Side-chain substitutions in a nanobody against an HTH hxlR-type protein

The target is a bacterial HTH hxlR-type domain-containing protein.

Target sequence: MTTARRGDLFDPQCPTRQLLDRVGTKWTSMAIKVLADAAPEEVRFGELRRRMPGISQKMLSVTLQSLVRDGLVARRVEPTVPPAVHYRLTDLGHSLDGPLAALRTWAETHMATIEHNNLTYAQD

Starting nanobody sequence, numbered sequentially rather than by an antibody scheme: QLQLVESGGGLVQAGGSMRLSCAASRNSDLTLMGWHRQAPGKQRELVAKIFEGGTEYADSVKGRFTISRDNTKNTVYLQMNSLKVEDTAVYYCAAQGRDAGDGWWGQGTQVTVSS

Structure prediction before any mutation:
Amino acid sequence: MTTARRGDLFDPQCPTRQLLDRVGTKWTSMAIKVLADAAPEEVRFGELRRRMPGISQKMLSVTLQSLVRDGLVARRVEPTVPPAVHYRLTDLGHSLDGPLAALRTWAETHMATIEHNNLTYAQD
Amino acid sequence: QLQLVESGGGLVQAGGSMRLSCAASRNSDLTLMGWHRQAPGKQRELVAKIFEGGTEYADSVKGRFTISRDNTKNTVYLQMNSLKVEDTAVYYCAAQGRDAGDGWWGQGTQVTVSS
Repeated sequence: MTTARRGDLFDPQCPTRQLLDRVGTKWTSMAIKVLADAAPEEVRFGELRRRMPGISQKMLSVTLQSLVRDGLVARRVEPTVPPAVHYRLTDLGHSLDGPLAALRTWAETHMATIEHNNLTYAQD
Repeated sequence: QLQLVESGGGLVQAGGSMRLSCAASRNSDLTLMGWHRQAPGKQRELVAKIFEGGTEYADSVKGRFTISRDNTKNTVYLQMNSLKVEDTAVYYCAAQGRDAGDGWWGQGTQVTVSS
């Protein structure tokens, strides 16, 4: 990548597209919500997994690793046996919580209509 | 030890206004301050937070409540307008520090909105 770009979503080489791919998953939205709700307290890996029903350990690890790499989540290792790993939102992570919450609210509000439309489409 | 001290709660009639304050006991590098509330029989929920990236509000209070922070960054305020009976709760100040593991709660202040 030769140049950082500001927000041209319709340029195929815009980094914004790749960021949207990373943060646009349901697992990211759920993880951000759980961490935001817990603040100012940190959340352990196991507790985070329990609060995200259906996520595998591997998928949660990949999701958190991506969020840490992007600076949205901070990771802290407590030196116990075995080590306890704790997560919290960074300032940038907190700034993402609002937009994701708005999207979740929209989805929850319209889910029944969308599900109906989906079911009837295949029957036409 | 850092302590968060809330003030400004009490009784107010529906439609009224109230301002809550929360002061940190020392000048710490607090990256986030905010307000949560817990109504009887309900789980504690976020009301508003303020951090370097901006502010966020619960949907139920948007347009009615405003969070702000003084220029010393040790005190956070919650201006509550157009209060409703359902805003009745214990309001807790919360803060998060820059160092991992740094998080604090206040003792809580009762806000009661009468019809």

Nothing here is measured; every structure and every change in binding is a model's prediction.

Does changing the binder's glutamate 56 to tyrosine make the complex less stable?

Result: No, predicted stability is about the same, and the starting design remains the incumbent, the best so far and the basis of the next mutant. In CDR2, Glu56 lies against target Asp97, a like charge, and touches target Gly98, hydrogen bonding to its backbone. Tyrosine keeps only the packing on Gly98, so relief from repulsion may offset the lost contacts.

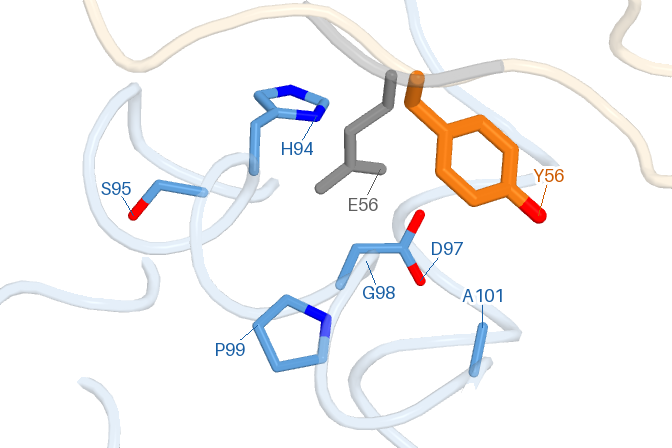
Glutamate 56 to tyrosine near target Asp97 and Gly98, with the old side chain gray, the new one orange and target residues blue. Here and below, any dashes link polar atoms that lie close in one sampled model; the text goes by what most predictions agree on, which may be fewer bonds.

True or false: changing the binder's arginine 98 to leucine would boost affinity.

Result: False; predicted affinity falls sharply. In CDR3, Arg98 hydrogen bonds through its backbone to target Arg88, whereas the mutant cannot be placed reliably on the target. Leucine has the same backbone, so that contact does not explain the loss.

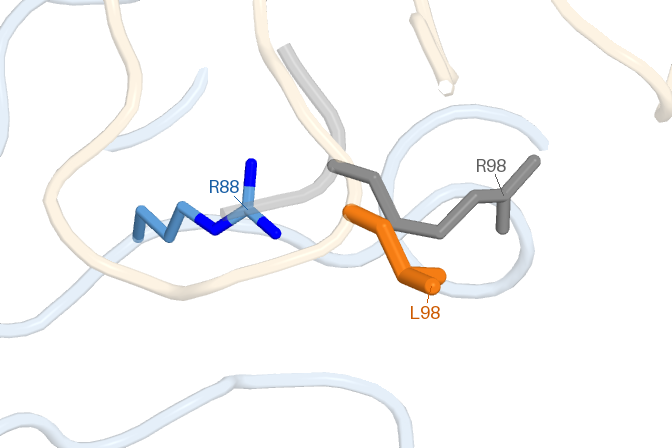
Arginine 98 to leucine, beside target Arg88.

Which way does binding move on changing the binder's lysine 49 to histidine and glutamine 96 to tyrosine?

Result: Steeply downward, in the prediction. Lys49 in CDR2 forms a salt bridge with target Asp97, Gln96 in CDR3 rests on target Pro40 and Arg88, and both hydrogen bond to target His94. The mutant has no dependable modelled position. Histidine, shorter and mostly neutral, probably loses the salt bridge, and tyrosine may be too bulky, but their effects cannot be separated.

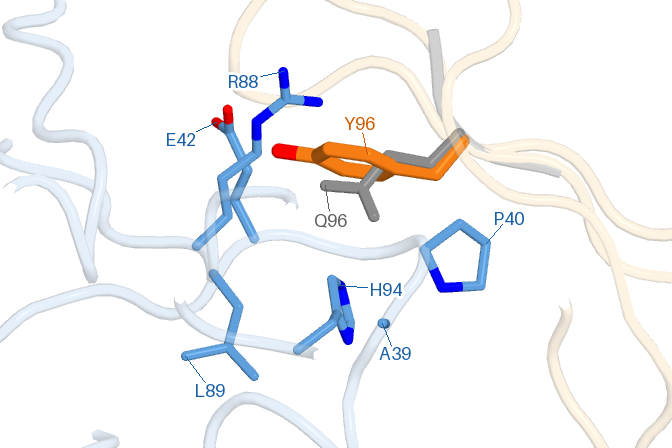
Glutamine 96 to tyrosine, overlaid on the incumbent's pose near target Pro40, Arg88 and His94.

Can the binder take glutamine 96 to isoleucine and aspartate 102 to glutamate without losing affinity?

Result: No, much of the predicted affinity is lost, and the binding geometry becomes uncertain. Isoleucine cannot replace the glutamine's side-chain hydrogen bond to target His94. Asp102 in CDR3 only grazes target Arg88, which makes position 96 the likelier cause without proving it.

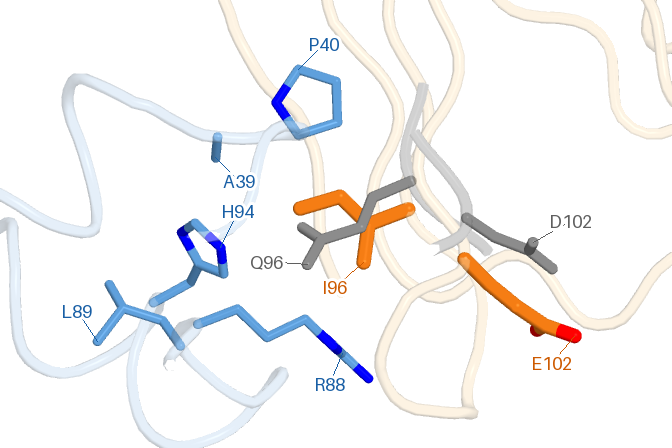
Glutamine 96 to isoleucine and aspartate 102 to glutamate, with target Pro40, Arg88 and His94.

Does changing the binder's glycine 53 to serine leave the target more firmly bound?

Result: Yes, far more firmly in the model, and this mutant becomes the incumbent. Gly53 in CDR2 hydrogen bonds to target Asp91 through its backbone. Serine keeps that bond and adds another through its hydroxyl, a small donor well suited to a carboxylate. Elsewhere, binder Gln96 gains a hydrogen bond to the backbone of target Pro40.

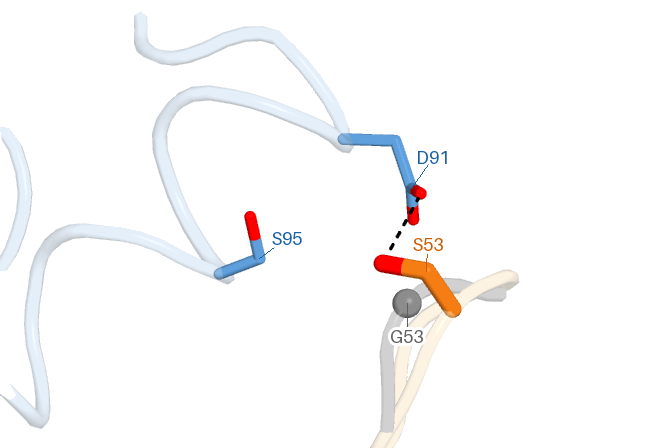
Glycine 53 to serine, with target Asp91 and Ser95.

Is the association less stable after changing the binder's phenylalanine 51 to arginine and glycine 101 to methionine?

Result: Yes, it is predicted to be much less stable. Phe51 in CDR2 lies against target Asp91, His94 and Ser95, while Gly101 in CDR3 only brushes target Pro40, Glu42 and Arg76. No clear binding mode emerges for the mutant. Losing the flat aromatic ring could be responsible, as could crowding from methionine.

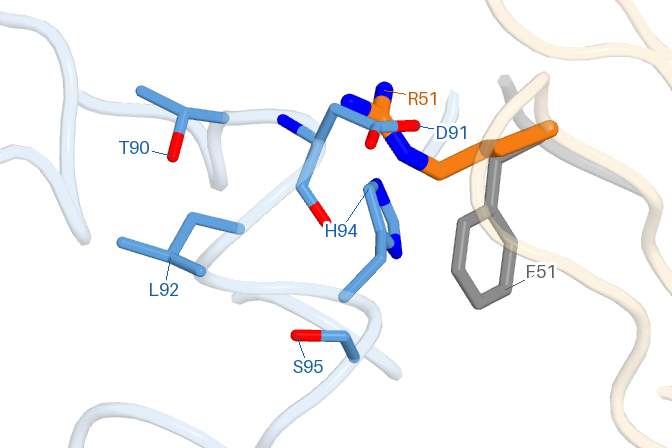
Phenylalanine 51 to arginine, overlaid on the incumbent's pose near target Asp91, His94 and Ser95.

True or false: changing the binder's leucine 32 to isoleucine and serine 53 to arginine would raise affinity.

Result: False; computed affinity drops a long way, and the mutant's placement is unreliable. Leu32 in CDR1 touches target His94, and isoleucine branches differently, which may spoil that fit. Arginine could in principle pair with target Asp91, but it may be too long for the spot where serine bonds.

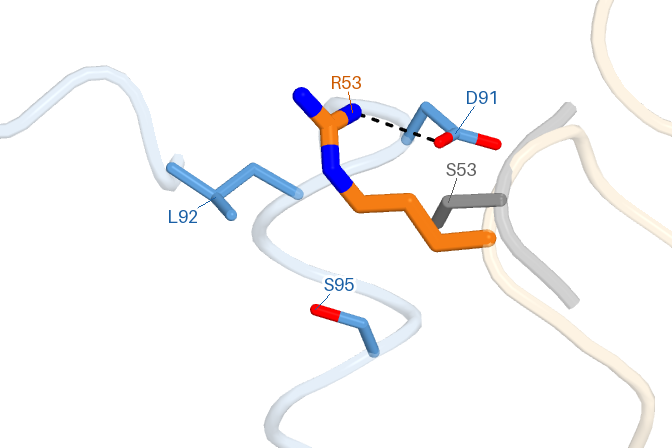
Serine 53 to arginine, with target Asp91, Leu92 and Ser95.

In which direction does binding shift on changing the binder's serine 53 to isoleucine and glutamine 96 to methionine?

Result: Downward; modelled binding deteriorates greatly, leaving no trustworthy complex to inspect. The incumbent's serine hydrogen bonds to target Asp91 and its glutamine to the backbone of target Pro40. Neither new side chain can donate a hydrogen bond, a plausible reason for the joint loss.

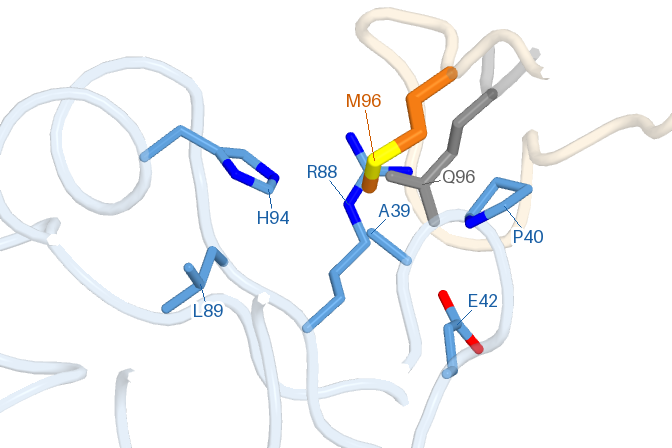
Glutamine 96 to methionine, with target Pro40, Arg88 and His94.

Does the binder tolerate leucine 32 to isoleucine with glutamine 96 to threonine at no cost in affinity?

Result: No, the predicted cost is large, and the model settles on no convincing arrangement. Threonine is polar but may be too short to reach the backbone of target Pro40 as glutamine does. Isoleucine may again disturb the contact with target His94, so neither substitution can be singled out.

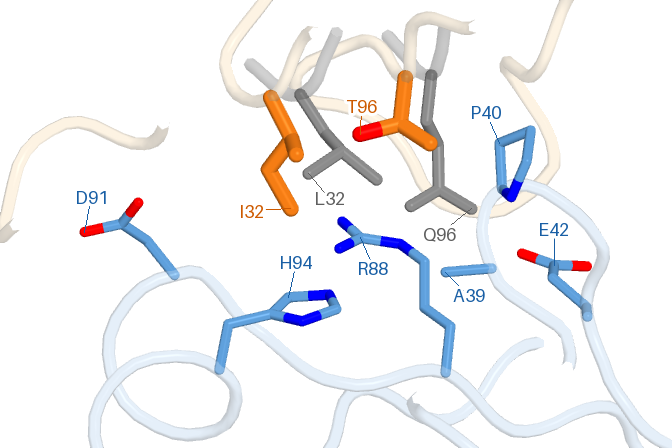
Glutamine 96 to threonine and leucine 32 to isoleucine, with target Pro40, Arg88 and His94.

Compared with the incumbent, is the hold on the target tighter after changing the binder's glutamate 56 to tyrosine and alanine 100 to tryptophan?

Result: Yes, it is predicted to be tighter, and both substitutions carry forward. Ala100 in CDR3 hardly reaches target Glu42. Tryptophan spreads its broad ring over that residue and the target's strands, at Ala74, Arg75, Arg76, His86, Tyr87 and Arg88. Binder Tyr56 rests on target Asp97 and Gly98, and framework Asp59 gains a hydrogen bond to target Thr105. Since the tyrosine alone makes little difference in the starting design, the tryptophan probably supplies most of the gain.

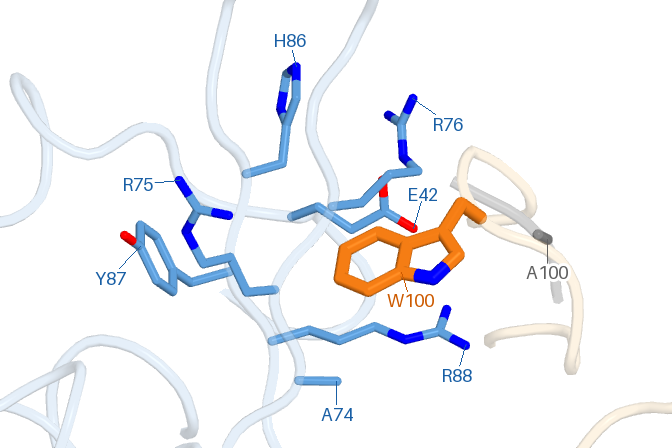
Alanine 100 to tryptophan, with target Glu42, Ala74 to Arg76 and His86 to Arg88.

Does changing the binder's serine 53 to glycine and tryptophan 100 to proline destabilize the complex?

Result: Yes, computed stability is far lower. Glycine keeps the backbone bond to target Asp91 but lacks the hydroxyl, and proline touches only target Arg76. Binder Gln96 also loses its bond to the backbone of target Pro40. New contacts elsewhere, including a hydrogen bond from binder His36 to the backbone of target Ala39, apparently do not compensate.

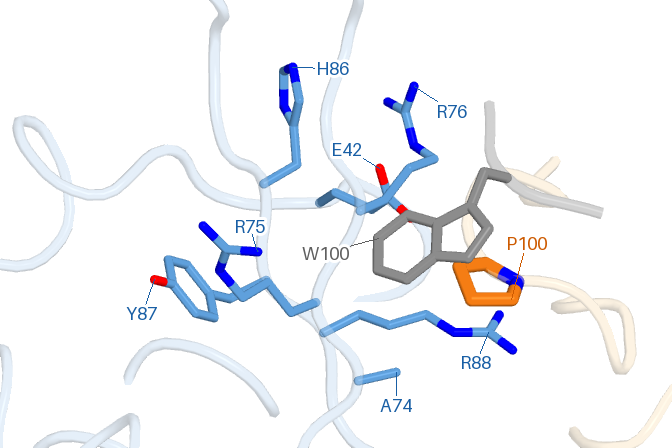
Tryptophan 100 to proline, with target Glu42, Arg76 and Arg88.

True or false: changing the binder's lysine 49 to glutamate would improve affinity.

Result: False; expected affinity goes down steeply, and the mutant finds no reliable position. Lysine hydrogen bonds to target His94 and pairs with target Asp97. Reversing its charge probably turns that attraction into repulsion.

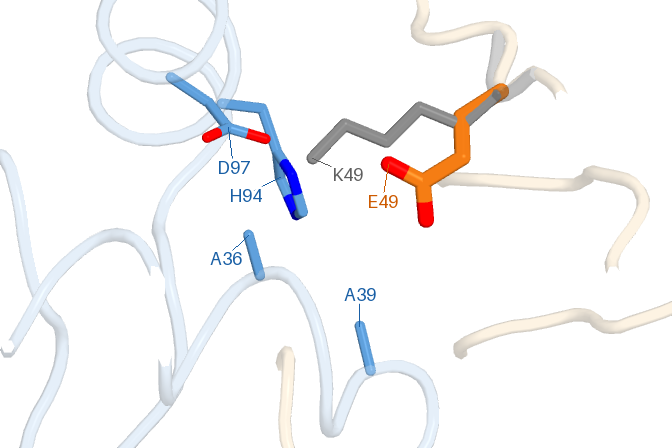
Lysine 49 to glutamate, overlaid on the incumbent's pose near target His94 and Asp97.

Does binding go up, go down or stay level on changing the binder's phenylalanine 51 to asparagine and tyrosine 56 to leucine?

Result: Predicted binding goes far down. The incumbent's phenylalanine lies on target His94 and Ser95, and its tyrosine on target Asp97 and Gly98. The smaller replacements may cover this helix poorly, although the mutant's structure is too uncertain to show it.

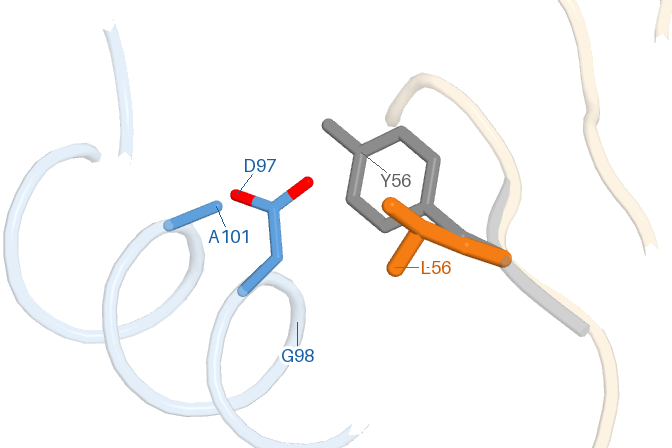
Tyrosine 56 to leucine, overlaid on the incumbent's pose near target Asp97, Gly98 and Ala101.

Is affinity preserved on changing the binder's glycine 101 to tryptophan?

Result: No, modelled affinity falls heavily. In the incumbent, Gly101 makes a backbone hydrogen bond to target Glu42. The new ring instead occupies much of the target surface used by binder Trp100, which loses contact with target Glu42, Ala74 and Arg75, though it gains a backbone bond to target Arg88. Binder Asp102 also ends up near the like-charged Glu42. The two tryptophans seem to compete for one site.

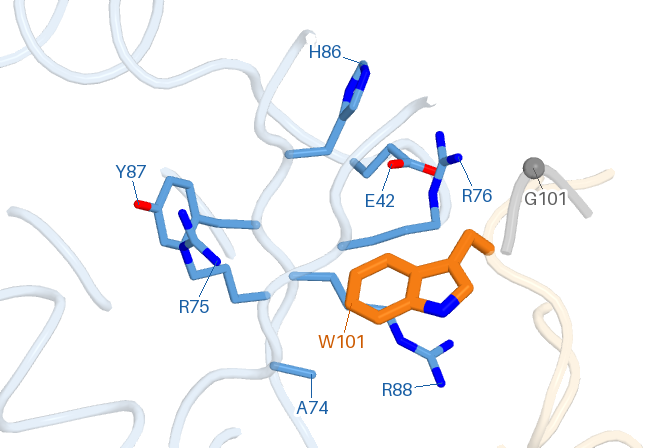
Glycine 101 to tryptophan, with target Glu42, Ala74, Arg75 and Arg76.

Would the binder grip more firmly with glutamate 52 to lysine and glycine 103 to tyrosine?

Result: Yes, the predicted grip is firmer, and this mutant becomes the incumbent. In CDR2, lysine keeps the backbone hydrogen bond to target Asp91 while removing a like charge beside it, although no salt bridge appears. In CDR3, Gly103 scarcely meets target Pro40, whereas tyrosine lies along Pro40, Glu41 and Glu42 of that loop. Binder Gly97 loses its backbone bond to target Arg88. Charge relief, added packing or both may account for the gain.

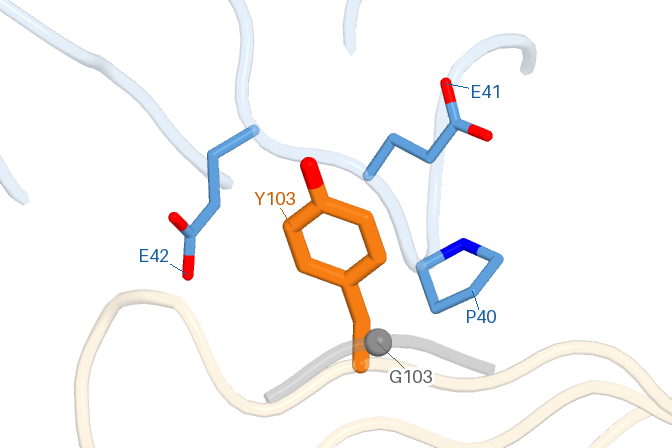
Glycine 103 to tyrosine, with target Pro40, Glu41 and Glu42.

Does changing the binder's glycine 101 to asparagine make the association less stable?

Result: Yes, it is less stable in the model. The backbone bond to target Glu42 survives, and binder Asp99 even gains one to target Arg88, so the contacts do not explain the decline. The loop may need glycine's small size or flexibility here, which would also fit the result with tryptophan.

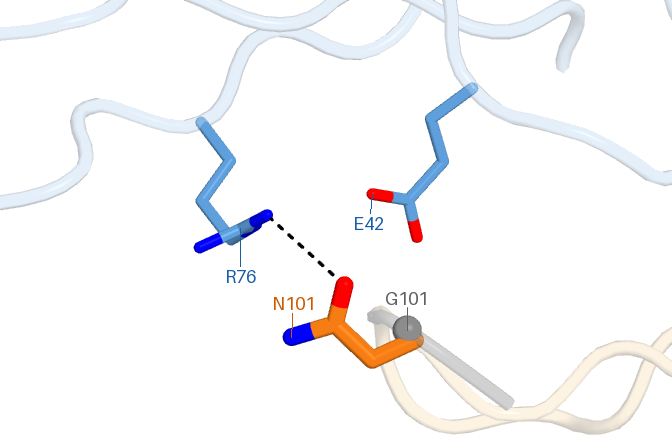
Glycine 101 to asparagine, with target Glu42 and Arg76.

True or false: changing the binder's phenylalanine 51 to arginine and tyrosine 103 to phenylalanine would increase affinity.

Result: False; predicted affinity is much lower, with no credible bound arrangement. Phenylalanine at 103 retains a ring that could still lie on target Pro40 to Glu42, while arginine removes the ring from target His94 and Ser95. Position 51 is the stronger suspect, though it is never changed alone.

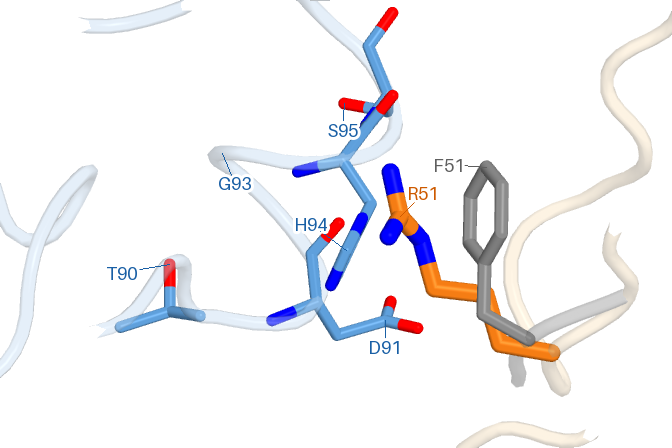
Phenylalanine 51 to arginine, overlaid on the incumbent's pose near target Asp91, His94 and Ser95.

What is the direction of any shift in binding on changing the binder's tryptophan 100 to proline and tryptophan 104 to tyrosine?

Result: Downward; computed binding weakens. Proline again reduces the broad contact with the target's strands to Arg76 alone, and binder Tyr103 loses touch with target Glu42. Position 104 in CDR3 only skims target Pro40 with either ring, so the loss probably stems from position 100.

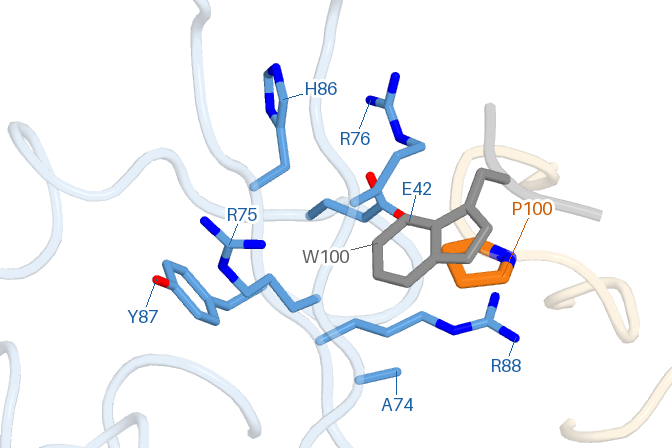
Tryptophan 100 to proline, with target Ala74 to Arg76 and His86 to Arg88.

Can the binder accept glutamine 96 to aspartate and tryptophan 100 to tyrosine with its affinity intact?

Result: No, predicted affinity drops greatly, and the mutant cannot be positioned with confidence. Glutamine touches target Pro40 and Arg88 and bonds to the Pro40 backbone, whereas aspartate is shorter and lacks a side-chain donor. Tyrosine may also cover less of the target's strands than tryptophan. Either could contribute.

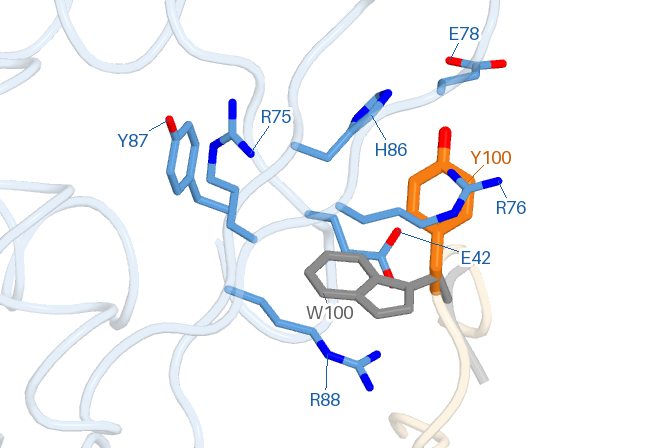
Tryptophan 100 to tyrosine, overlaid on the incumbent's pose near target Glu42, Arg76 and Arg88.

The best design overall carries glutamate 52 to lysine, glycine 53 to serine, glutamate 56 to tyrosine, alanine 100 to tryptophan and glycine 103 to tyrosine. It is predicted to bind far better than the starting design, and its interface is modelled with confidence.

Final nanobody sequence: QLQLVESGGGLVQAGGSMRLSCAASRNSDLTLMGWHRQAPGKQRELVAKIFKSGTYYADSVKGRFTISRDNTKNTVYLQMNSLKVEDTAVYYCAAQGRDWGDYWWGQGTQVTVSS

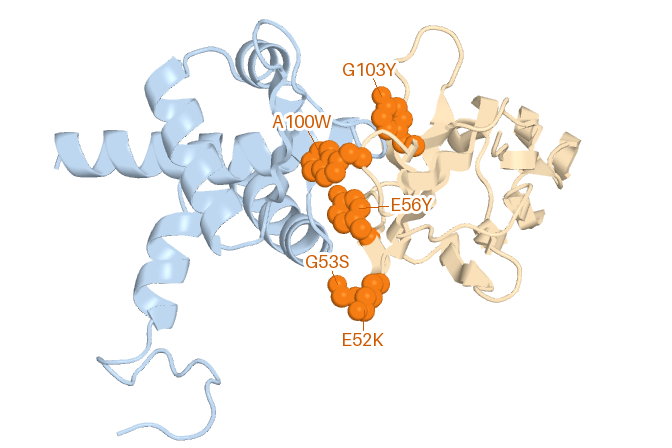
The final complex, with the target pale blue, the binder pale orange and side chains that differ from the start as orange spheres.

Along the target's helix, the predictions favor a small hydrogen bond donor, binder Ser53, at target Asp91, and a positive charge, binder Lys49, at target His94 and Asp97. Binder Leu32 and Phe51 provide hydrophobic packing around His94, though the evidence for them comes only from paired substitutions. Binder position 56 accepts glutamate or tyrosine.

On the target's strands and nearby loop, the predictions favor a large aromatic ring, binder Trp100, with glycine beside it at 101. They also favor keeping binder Arg98 and, judging from paired substitutions, Gln96, whose amide reaches the backbone of target Pro40. Binder Tyr103 on that loop and Lys52 near target Asp91 are favored as a pair.

The predictions argue against a negative charge at binder position 49, leucine at 98 and added bulk at 101. With less certainty about the individual cause, they also disfavor losing the ring at 51, large side chains at 53, replacing the glutamine at 96 and proline at 100.